# A helical minibinder against an OmpH family protein

The starting design is a 64-residue minibinder with two helices, lying along a largely helical surface of its target, an OmpH family outer membrane protein from Acidobacteriota. Every structure and change in binding described here is a computational prediction, not an observation.

Target sequence: MKEGILNVLRGALAAAAIWAVAAPAPAAAQGTGKMAVIDVRRLVTDSVAGKDALARLRKLQEDKIAEAKAKQEEIEQLRKRLNDGRLSLADDKIAELEKQLEERVTAFRRFQEDAEKDFNKTQEQTFADIERRMAPVIEKAGREGGYTLIFNKFQSGLVYADEAVDITNQIVERFNAAAAETAAAQPAAKPN

Starting design: SDMNSEERERLAARLYIEAKNAYFGTAEYIVSGGASDPEEYEAAEEALEELKELIDELFEMIES

Predicted structure:
């Protein structure tokens, strides 16, 4: 059963954040380190890479809907030819058109299945890439800020956290800065 | 509003999935010849257009 794009995106980022934070606590003998929380939803919605990923997924879905509509229109044109010519076309021409119609309807169903799989795969790959890139940013921020623990605000059972311990804005800024440095180092890279 | 932003986004994501399923289910209904008369066909096409608009609106809510 598929959940919404946002739920899947949040789940994928939460998994990556859990990996970065769920690593065994170093020398668990320290009882009272500095703690922080991050809002995983905001890492996606507020980061440049996350916004770009959502825009790409939106365009992919729009393209699949447009392709489905074009195929539907082709099928309906063929059906109209059959209906309009049923009494005037030769029997072997009717049979040919009926076969073409059946083949296109079957292909349409396959297209829908492939479009759903393509969207799901693209979503998974895109946000796995964001997870992979975000994890070291979170880890570095944790070490540089002296944090012993960083929690996913909404996945860890937290009921309340003071805004002062929420470092989401800092993580987004660090991530955006790192991405901008990479883009400046590789200007005009070829698509694909 | 009375719903917090997390609840609104969760609802929008769930409705987005349902709207996509309805769109492609309606499209399959049309291409399979399920709308046998012109009135049913026009209603199904109108539903596709409304569903496309709803899908676009829900994704916009998810993006914000």
């Amino acid at each position: 059963m598929k959940e919404g794009i946002l739920n899947v995106l949040r789940g994928a980022l939460a998994a990556a954040a859990i990996w970065a934070v769920a690593a065994p606590a170093p020398a668990a003998a320290q009882g009272t380190g500095k703690m922080a929380v991050i809002d995983v939803r905001r890492l996606v919605t507020d980061s440049v890479a996350g916004k770009d990923a959502l825009a790409r997924l939106r365009k992919l879905q729009e393209d699949k809907i447009a392709e489905a509509k074009a195929k539907q229109e082709e099928i309906e044109q063929l059906r109209k030819r059959l209906n309009d010519g049923r009494l005037s076309l030769a029997d072997d021409k009717i049979a040919e058109l009926e076969k073409q119609l059946e083949e296109r309807v079957t292909a349409f169903r396959r297209f829908q299945e492939d479009a759903e799989k393509d969207f799901n795969k693209t979503q998974e790959q895109t946000f796995a890439d964001i997870e992979r890139r975000m994890a070291p940013v979170i880890e570095k921020a944790g070490r540089e800020g002296g944090y012993t623990l960083i929690f996913n605000k909404f996945q860890s059972g937290l009921v309340y956290a003071d805004e002062a311990v929420d470092i989401t804005n800092q993580i987004v800024e660090r991530f955006n800065a790192a991405a901008a440095e990479t883009a400046a180092a590789q200007p005009a890279a070829k698509p694909n | 509003s009375d719903m917090n932003s997390e609840e609104r986004e969760r609802l929008a994501a769930r409705l987005y999935i349902e709207a996509k399923n309805a769109y492609f289910g309606t499209a399959e209904y049309i291409v399979s010849g399920g709308a046998s008369d012109p009135e049913e066909y026009e209603a199904a096409e109108e539903a596709l257009e409304e569903l496309k608009e709803l899908i676009d609106e829900l994704f916009e809510m998810i993006e914000s």

On the binder's first helix, Phe24 rests against target Ile65 and Gln112, Val31 meets target Gln72, Ile75 and Phe108, and Glu28 pairs with target Arg109. From the second helix, Phe59 reaches a patch around target Leu54 and Leu57. This design is our first reference, the best so far, on which each mutant is built and against which it is judged.

1. Do glutamate 28 to leucine and leucine 48 to glutamine weaken or strengthen the binder's grip? Glu28 forms a salt bridge with target Arg109, while Leu48 only grazes target Gln72. The predicted grip is far weaker, and no reliable pose emerges. Losing a charge pair could be responsible, as could making a hydrophobic position polar, but the two cannot be separated here.

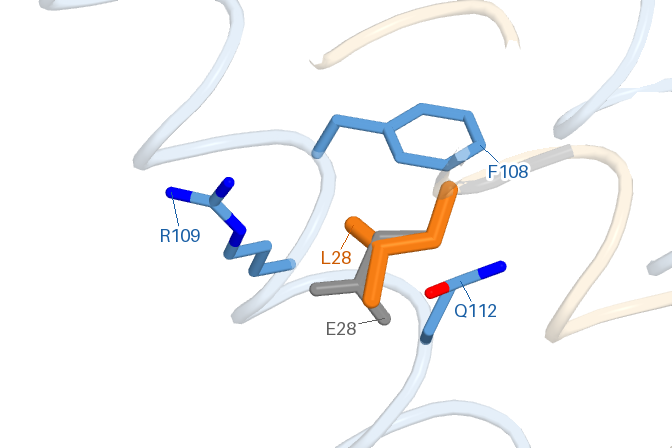
Glutamate 28 to leucine, overlaid on the reference pose near target Phe108, Arg109 and Gln112, with the old side chain gray, the new one orange and target residues blue. Here and below, any dashes link polar atoms that lie close in one sampled model; only those that persist from model to model count as bonds in the text.

2. How do tyrosine 16 to arginine and phenylalanine 24 to serine alter recognition of the target? Tyr16 lies against target Ile5, and Phe24 against target Ile65 and Gln112. Predicted recognition worsens greatly, leaving the binder's placement uncertain. Removing two aromatic rings at once probably costs too much packing surface.

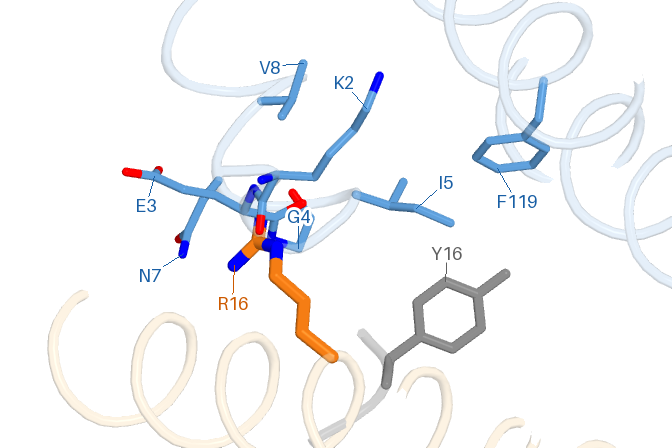
Tyrosine 16 to arginine, overlaid on the reference pose near target Ile5, Val8 and Phe119.

3. Can you tell me if isoleucine 17 to alanine and isoleucine 30 to proline compromise binding? Ile17 touches target Glu3 and Gly4. Ile30 touches target Gln72 and Glu76, and its backbone hydrogen-bonds to target Arg79. Yes, predicted binding is severely compromised, with no dependable pose. Proline may distort the helix, and alanine offers less surface to bury.

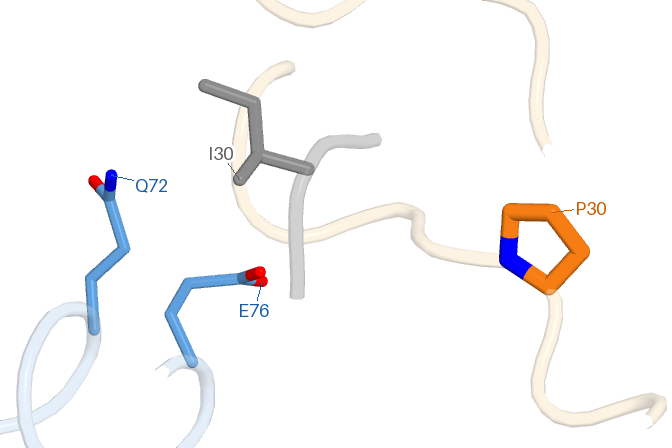
Isoleucine 30 to proline, overlaid on the reference pose near target Gln72 and Glu76.

4. Would you expect phenylalanine 24 to glutamine and isoleucine 55 to valine to loosen or tighten the grip? Both original residues contact target Ile65, and Phe24 also meets target Gln112. The computed grip is much looser, and the binder finds no clear seat. Both mutations plausibly strip hydrophobic cover from target Ile65.

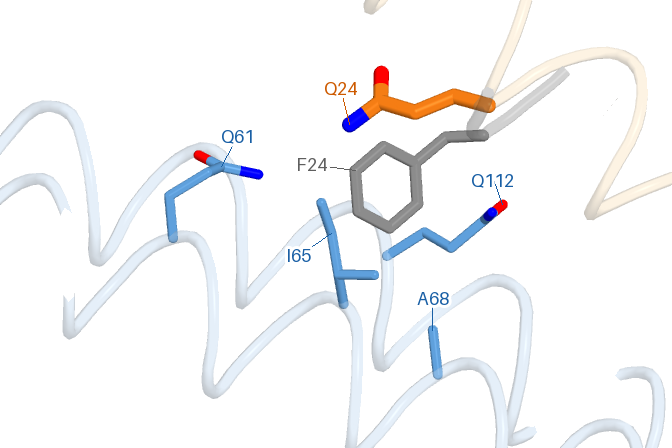
Phenylalanine 24 to glutamine, overlaid on the reference pose near target Gln61, Ile65, Ala68 and Gln112.

5. What does lysine 20 to isoleucine do to recognition? Lys20 lies against target Gln61. Predicted recognition improves, and this mutant becomes the reference. Ile20 keeps that contact and adds target Phe119, whose ring likely suits a hydrocarbon neighbour better than a charged one. The pose shifts, giving binder Tyr16 a hydrogen bond to target Gln61, while those to target Gln112 and Arg109 from binder Phe24 and Ser32 drop away.

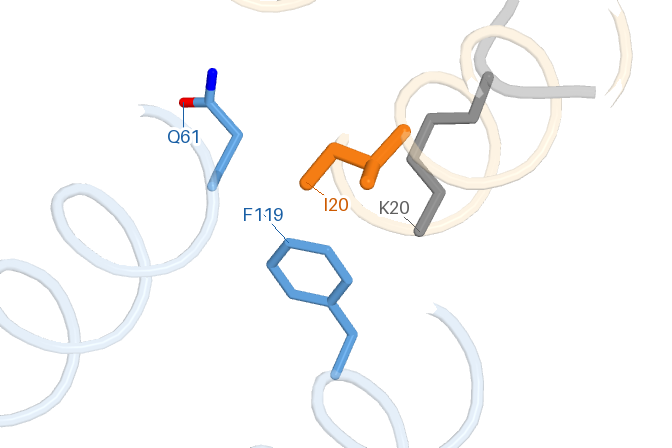
Lysine 20 to isoleucine, beside target Gln61 and Phe119.

6. Does leucine 48 to asparagine compromise binding? Leu48 makes only glancing contact with target Gln72. Yes, predicted binding weakens, so leucine stays. Asn48 has no consistent target partner, and the interface contacts explain little. Leucine may instead help hold the binder's own helices together.

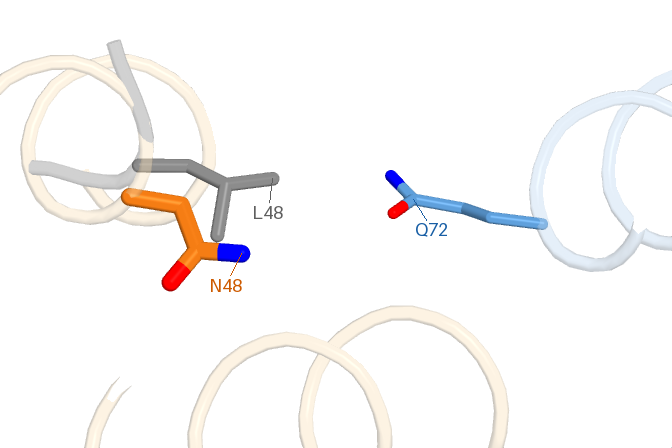
Leucine 48 to asparagine, near target Gln72.

7. Is the grip weaker or stronger with glutamate 9 to phenylalanine and alanine 13 to leucine? Glu9 just brushes target Thr45, and Ala13 has no lasting contact. The modelled grip is stronger, and both mutations join Ile20 in the reference. Phe9 settles against target Arg41, Val44 and Thr45, while Leu13 reaches target Phe127. As the pose shifts, binder Asn4 meets target Phe154, and binder Glu6 and Ser64 gain hydrogen bonds to target Asn152 and Arg41, respectively. The larger side chains probably extend the hydrophobic interface, though the credit belongs to the pair.

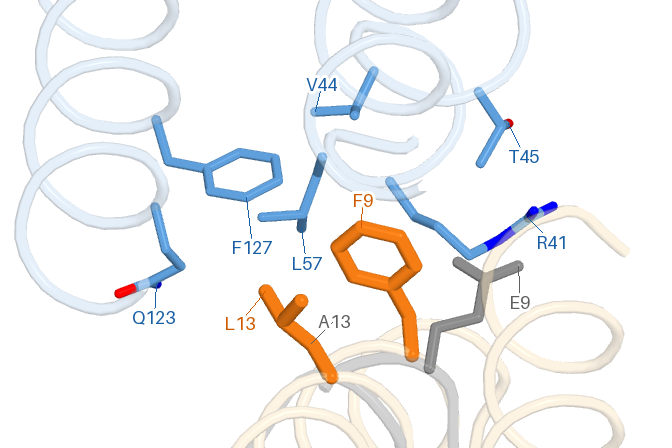
Glutamate 9 to phenylalanine and alanine 13 to leucine near target Arg41, Val44, Thr45 and Phe127, with the old binder overlaid on the new pose.

8. How does recognition respond to phenylalanine 24 to arginine and glutamate 45 to aspartate? Phe24 now nestles among target Lys64, Ile65, Ala68, Gln112, Ala115 and Phe119, and Glu45 hydrogen-bonds to target Gln72. Predicted recognition is far worse. In a different pose, Arg24 meets target Phe108 and Gln112 but sits against the like-charged Arg109, while Asp45 bonds with target Arg79 and Asn83. These polar contacts apparently cannot replace a well-enclosed ring, although either mutation may contribute.

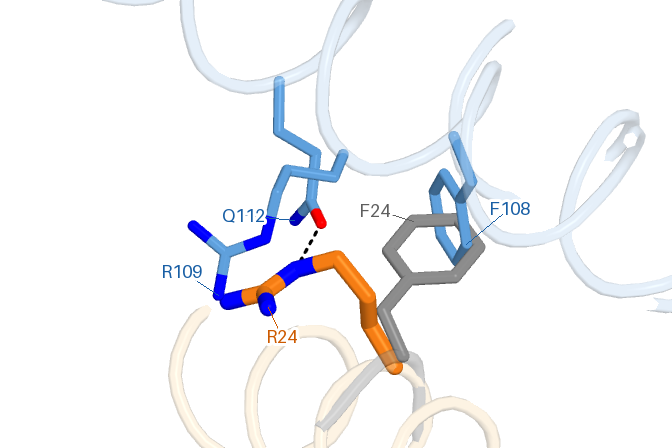
Phenylalanine 24 to arginine near target Phe108, Arg109 and Gln112, with the old binder overlaid on the new pose.

9. Is binding compromised by serine 5 to isoleucine and valine 31 to leucine? Ser5 touches target Phe154. Val31 fits against target Gln72, Ile75 and Phe108, with a backbone hydrogen bond to target Arg79. Yes, computed binding is weaker. Yet Leu31 keeps the same partners and Ile5 adds target Arg41, so the contacts do not explain the loss.

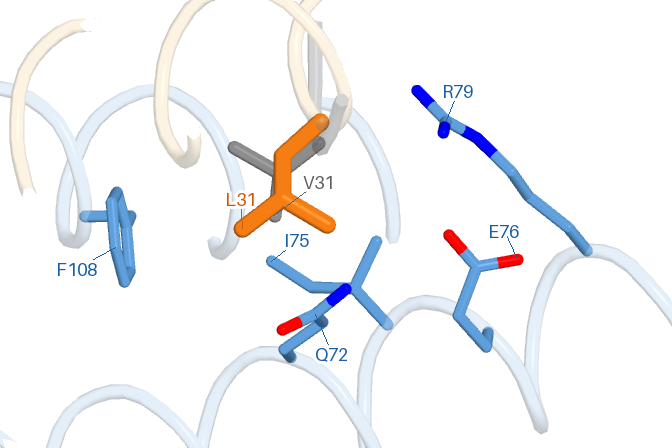
Valine 31 to leucine, among target Gln72, Ile75, Arg79 and Phe108.

10. Do leucine 13 to methionine and tyrosine 16 to threonine strengthen or weaken the grip? Leu13 contacts target Phe127, while Tyr16 lies on target Leu57 and hydrogen-bonds to Gln61. The predicted grip is essentially unchanged, and the reference stands. Met13 still reaches target Phe127, now joined by binder Phe9, but Thr16 makes no steady contact. Methionine seems a fair substitute, and the tyrosine's contacts appear dispensable in this setting.

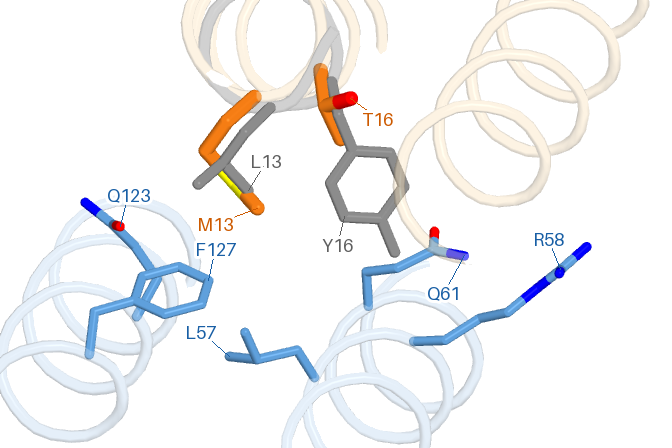
Leucine 13 to methionine and tyrosine 16 to threonine, near target Leu57, Gln61 and Phe127.

11. How do asparagine 4 to tyrosine and valine 31 to leucine affect recognition? Asn4, just ahead of the first helix, rests on target Phe154, and Val31 on target Gln72, Ile75 and Phe108. Modelled recognition worsens. Tyr4 scarcely reaches target Phe154, Leu31 retains valine's partners, and binder Glu45 loses its hydrogen bond to target Gln72. Both mutants carrying Leu31 fall behind, suggesting that valine's shape fits better, though neither isolates it.

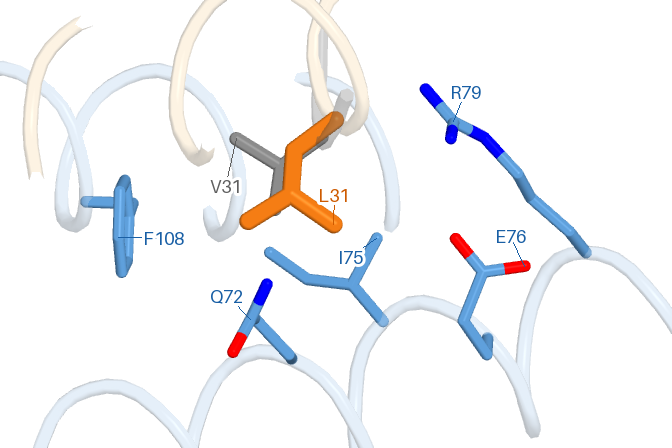
Valine 31 to leucine, beside target Gln72, Ile75, Glu76, Arg79 and Phe108.

12. Will glutamate 28 to aspartate and tyrosine 41 to arginine compromise binding? Glu28 lies against target Phe108 and Gln112 and pairs with Arg109, while binder Tyr41 touches target Glu76. No, predicted binding is intact, though about level, so the reference remains. Asp28 keeps only the salt bridge, and the binder's new arginine forms another with target Glu76. The added charge pair may offset the lost packing, or both may matter little.

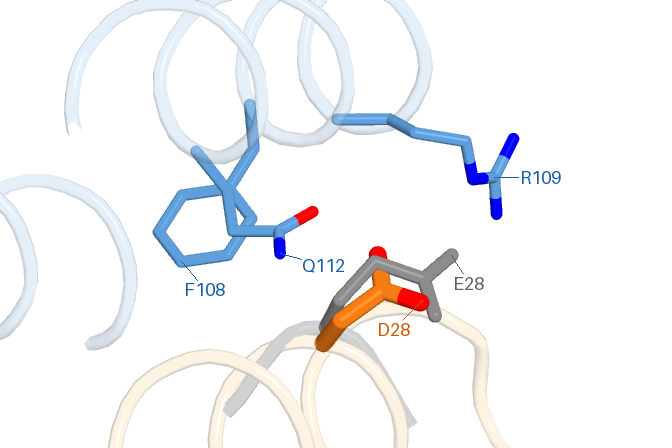
Glutamate 28 to aspartate, near target Phe108, Arg109 and Gln112.

13. Does serine 32 to proline tighten or loosen the grip? In the current reference, Ser32 hydrogen-bonds to target Arg109. The computed grip loosens. Pro32 only skims target Arg79, Val105 and Arg109, and binder Glu28 loses its salt bridge, although binder Asn21 gains a hydrogen bond to target Asn120. Proline lacks both a hydroxyl and a backbone amide hydrogen, so it probably unsettles this end of the helix.

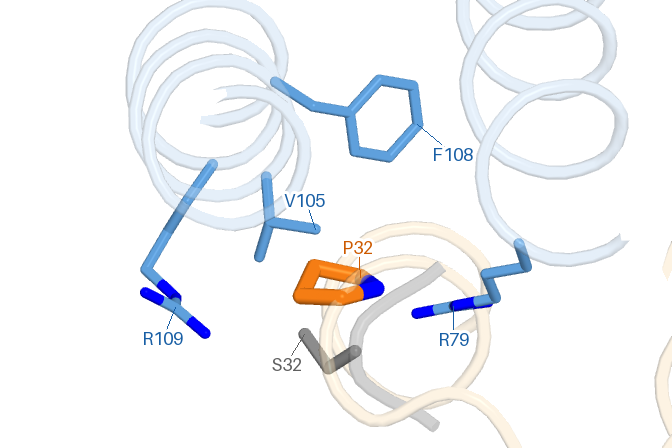
Serine 32 to proline, near target Arg79, Val105, Phe108 and Arg109.

14. What happens to recognition with serine 5 to aspartate and tyrosine 41 to arginine? Ser5 contacts target Phe154, and Tyr41 contacts target Glu76. Predicted recognition is about the same, and neither mutation is kept. Asp5 touches target Arg41 and Phe154 but approaches the negative Asp39, so gain and repulsion may cancel. This time the binder's arginine hardly reaches target Glu76, suggesting that salt bridge is not dependable.

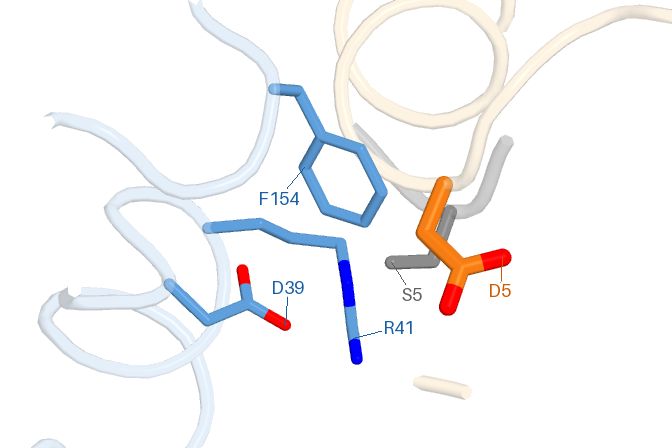
Serine 5 to aspartate, beside target Asp39, Arg41 and Phe154.

15. Can you tell me whether phenylalanine 9 to arginine and glutamate 45 to lysine compromise binding? Phe9 covers target Arg41, Val44 and Thr45, and binder Glu45 hydrogen-bonds to target Gln72. Yes, modelled binding suffers. Arg9 and Lys45 form salt bridges with target Asp46 and Glu76, respectively, but Arg9 also nears the positive target Arg42. Binder Asn4, Glu6 and Ser64 lose their links to target Phe154, Asn152 and Arg41. The new charge pairs seem not to repay the lost contacts.

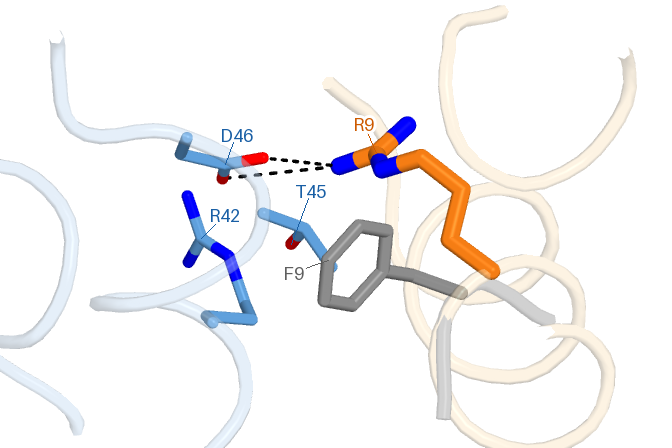
Phenylalanine 9 to arginine near target Arg42, Thr45 and Asp46, with the old binder overlaid on the new pose.

16. Does phenylalanine 9 to tyrosine weaken or strengthen the grip, given that Phe9 sits against target Arg41, Val44 and Thr45? Neither: the predicted grip is essentially unchanged, and phenylalanine stays. Tyr9 holds on to target Arg41 alone, which suggests that an aromatic ring beside that arginine matters more than its exact set of neighbours.

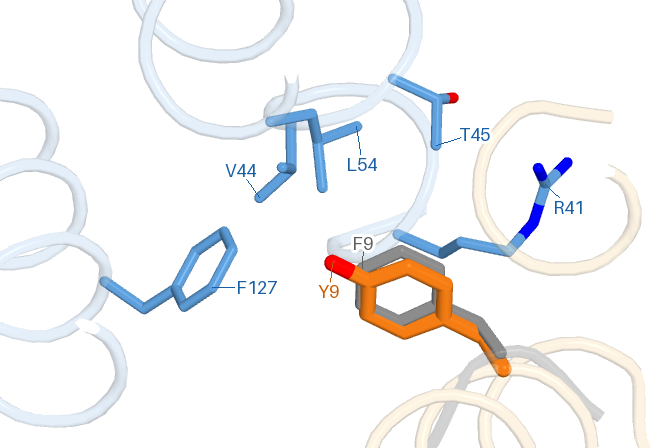
Phenylalanine 9 to tyrosine, near target Arg41, Val44 and Thr45.

The best design overall is mutant 7, which carries glutamate 9 to phenylalanine, alanine 13 to leucine and lysine 20 to isoleucine. It ranks far above the start in predicted binding, and its interface is modelled with confidence.

Final design: SDMNSEERFRLALRLYIEAINAYFGTAEYIVSGGASDPEEYEAAEEALEELKELIDELFEMIES

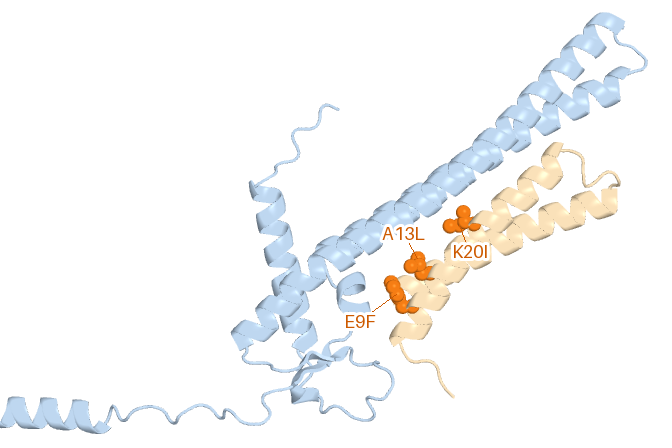
The whole final complex, with the target pale blue, the binder pale orange and the side chains that differ from the start as orange spheres.

So what does this target want? The predictions favor a long hydrophobic stripe on the binder's first helix. It begins with an aromatic ring at position 9 against target Arg41, followed by leucine or methionine at 13 against target Phe127 and isoleucine at 20 against target Phe119. It continues with phenylalanine at 24 between target Ile65 and Ala115, and valine at 31 beside target Ile75 and Phe108. Of these, only the benefit of Ile20 is isolated by a single mutation.

Around the stripe, they favor an acidic residue at binder position 28 and serine at 32, both facing target Arg109, and leucine at 48, probably for the binder's own fold. Binder positions 5, 16 and 41 tolerate some change. The predictions argue against proline late in the first helix, polar residues at 24 or 48, probably leucine at 31, and giving up aromatic packing in exchange for salt bridges.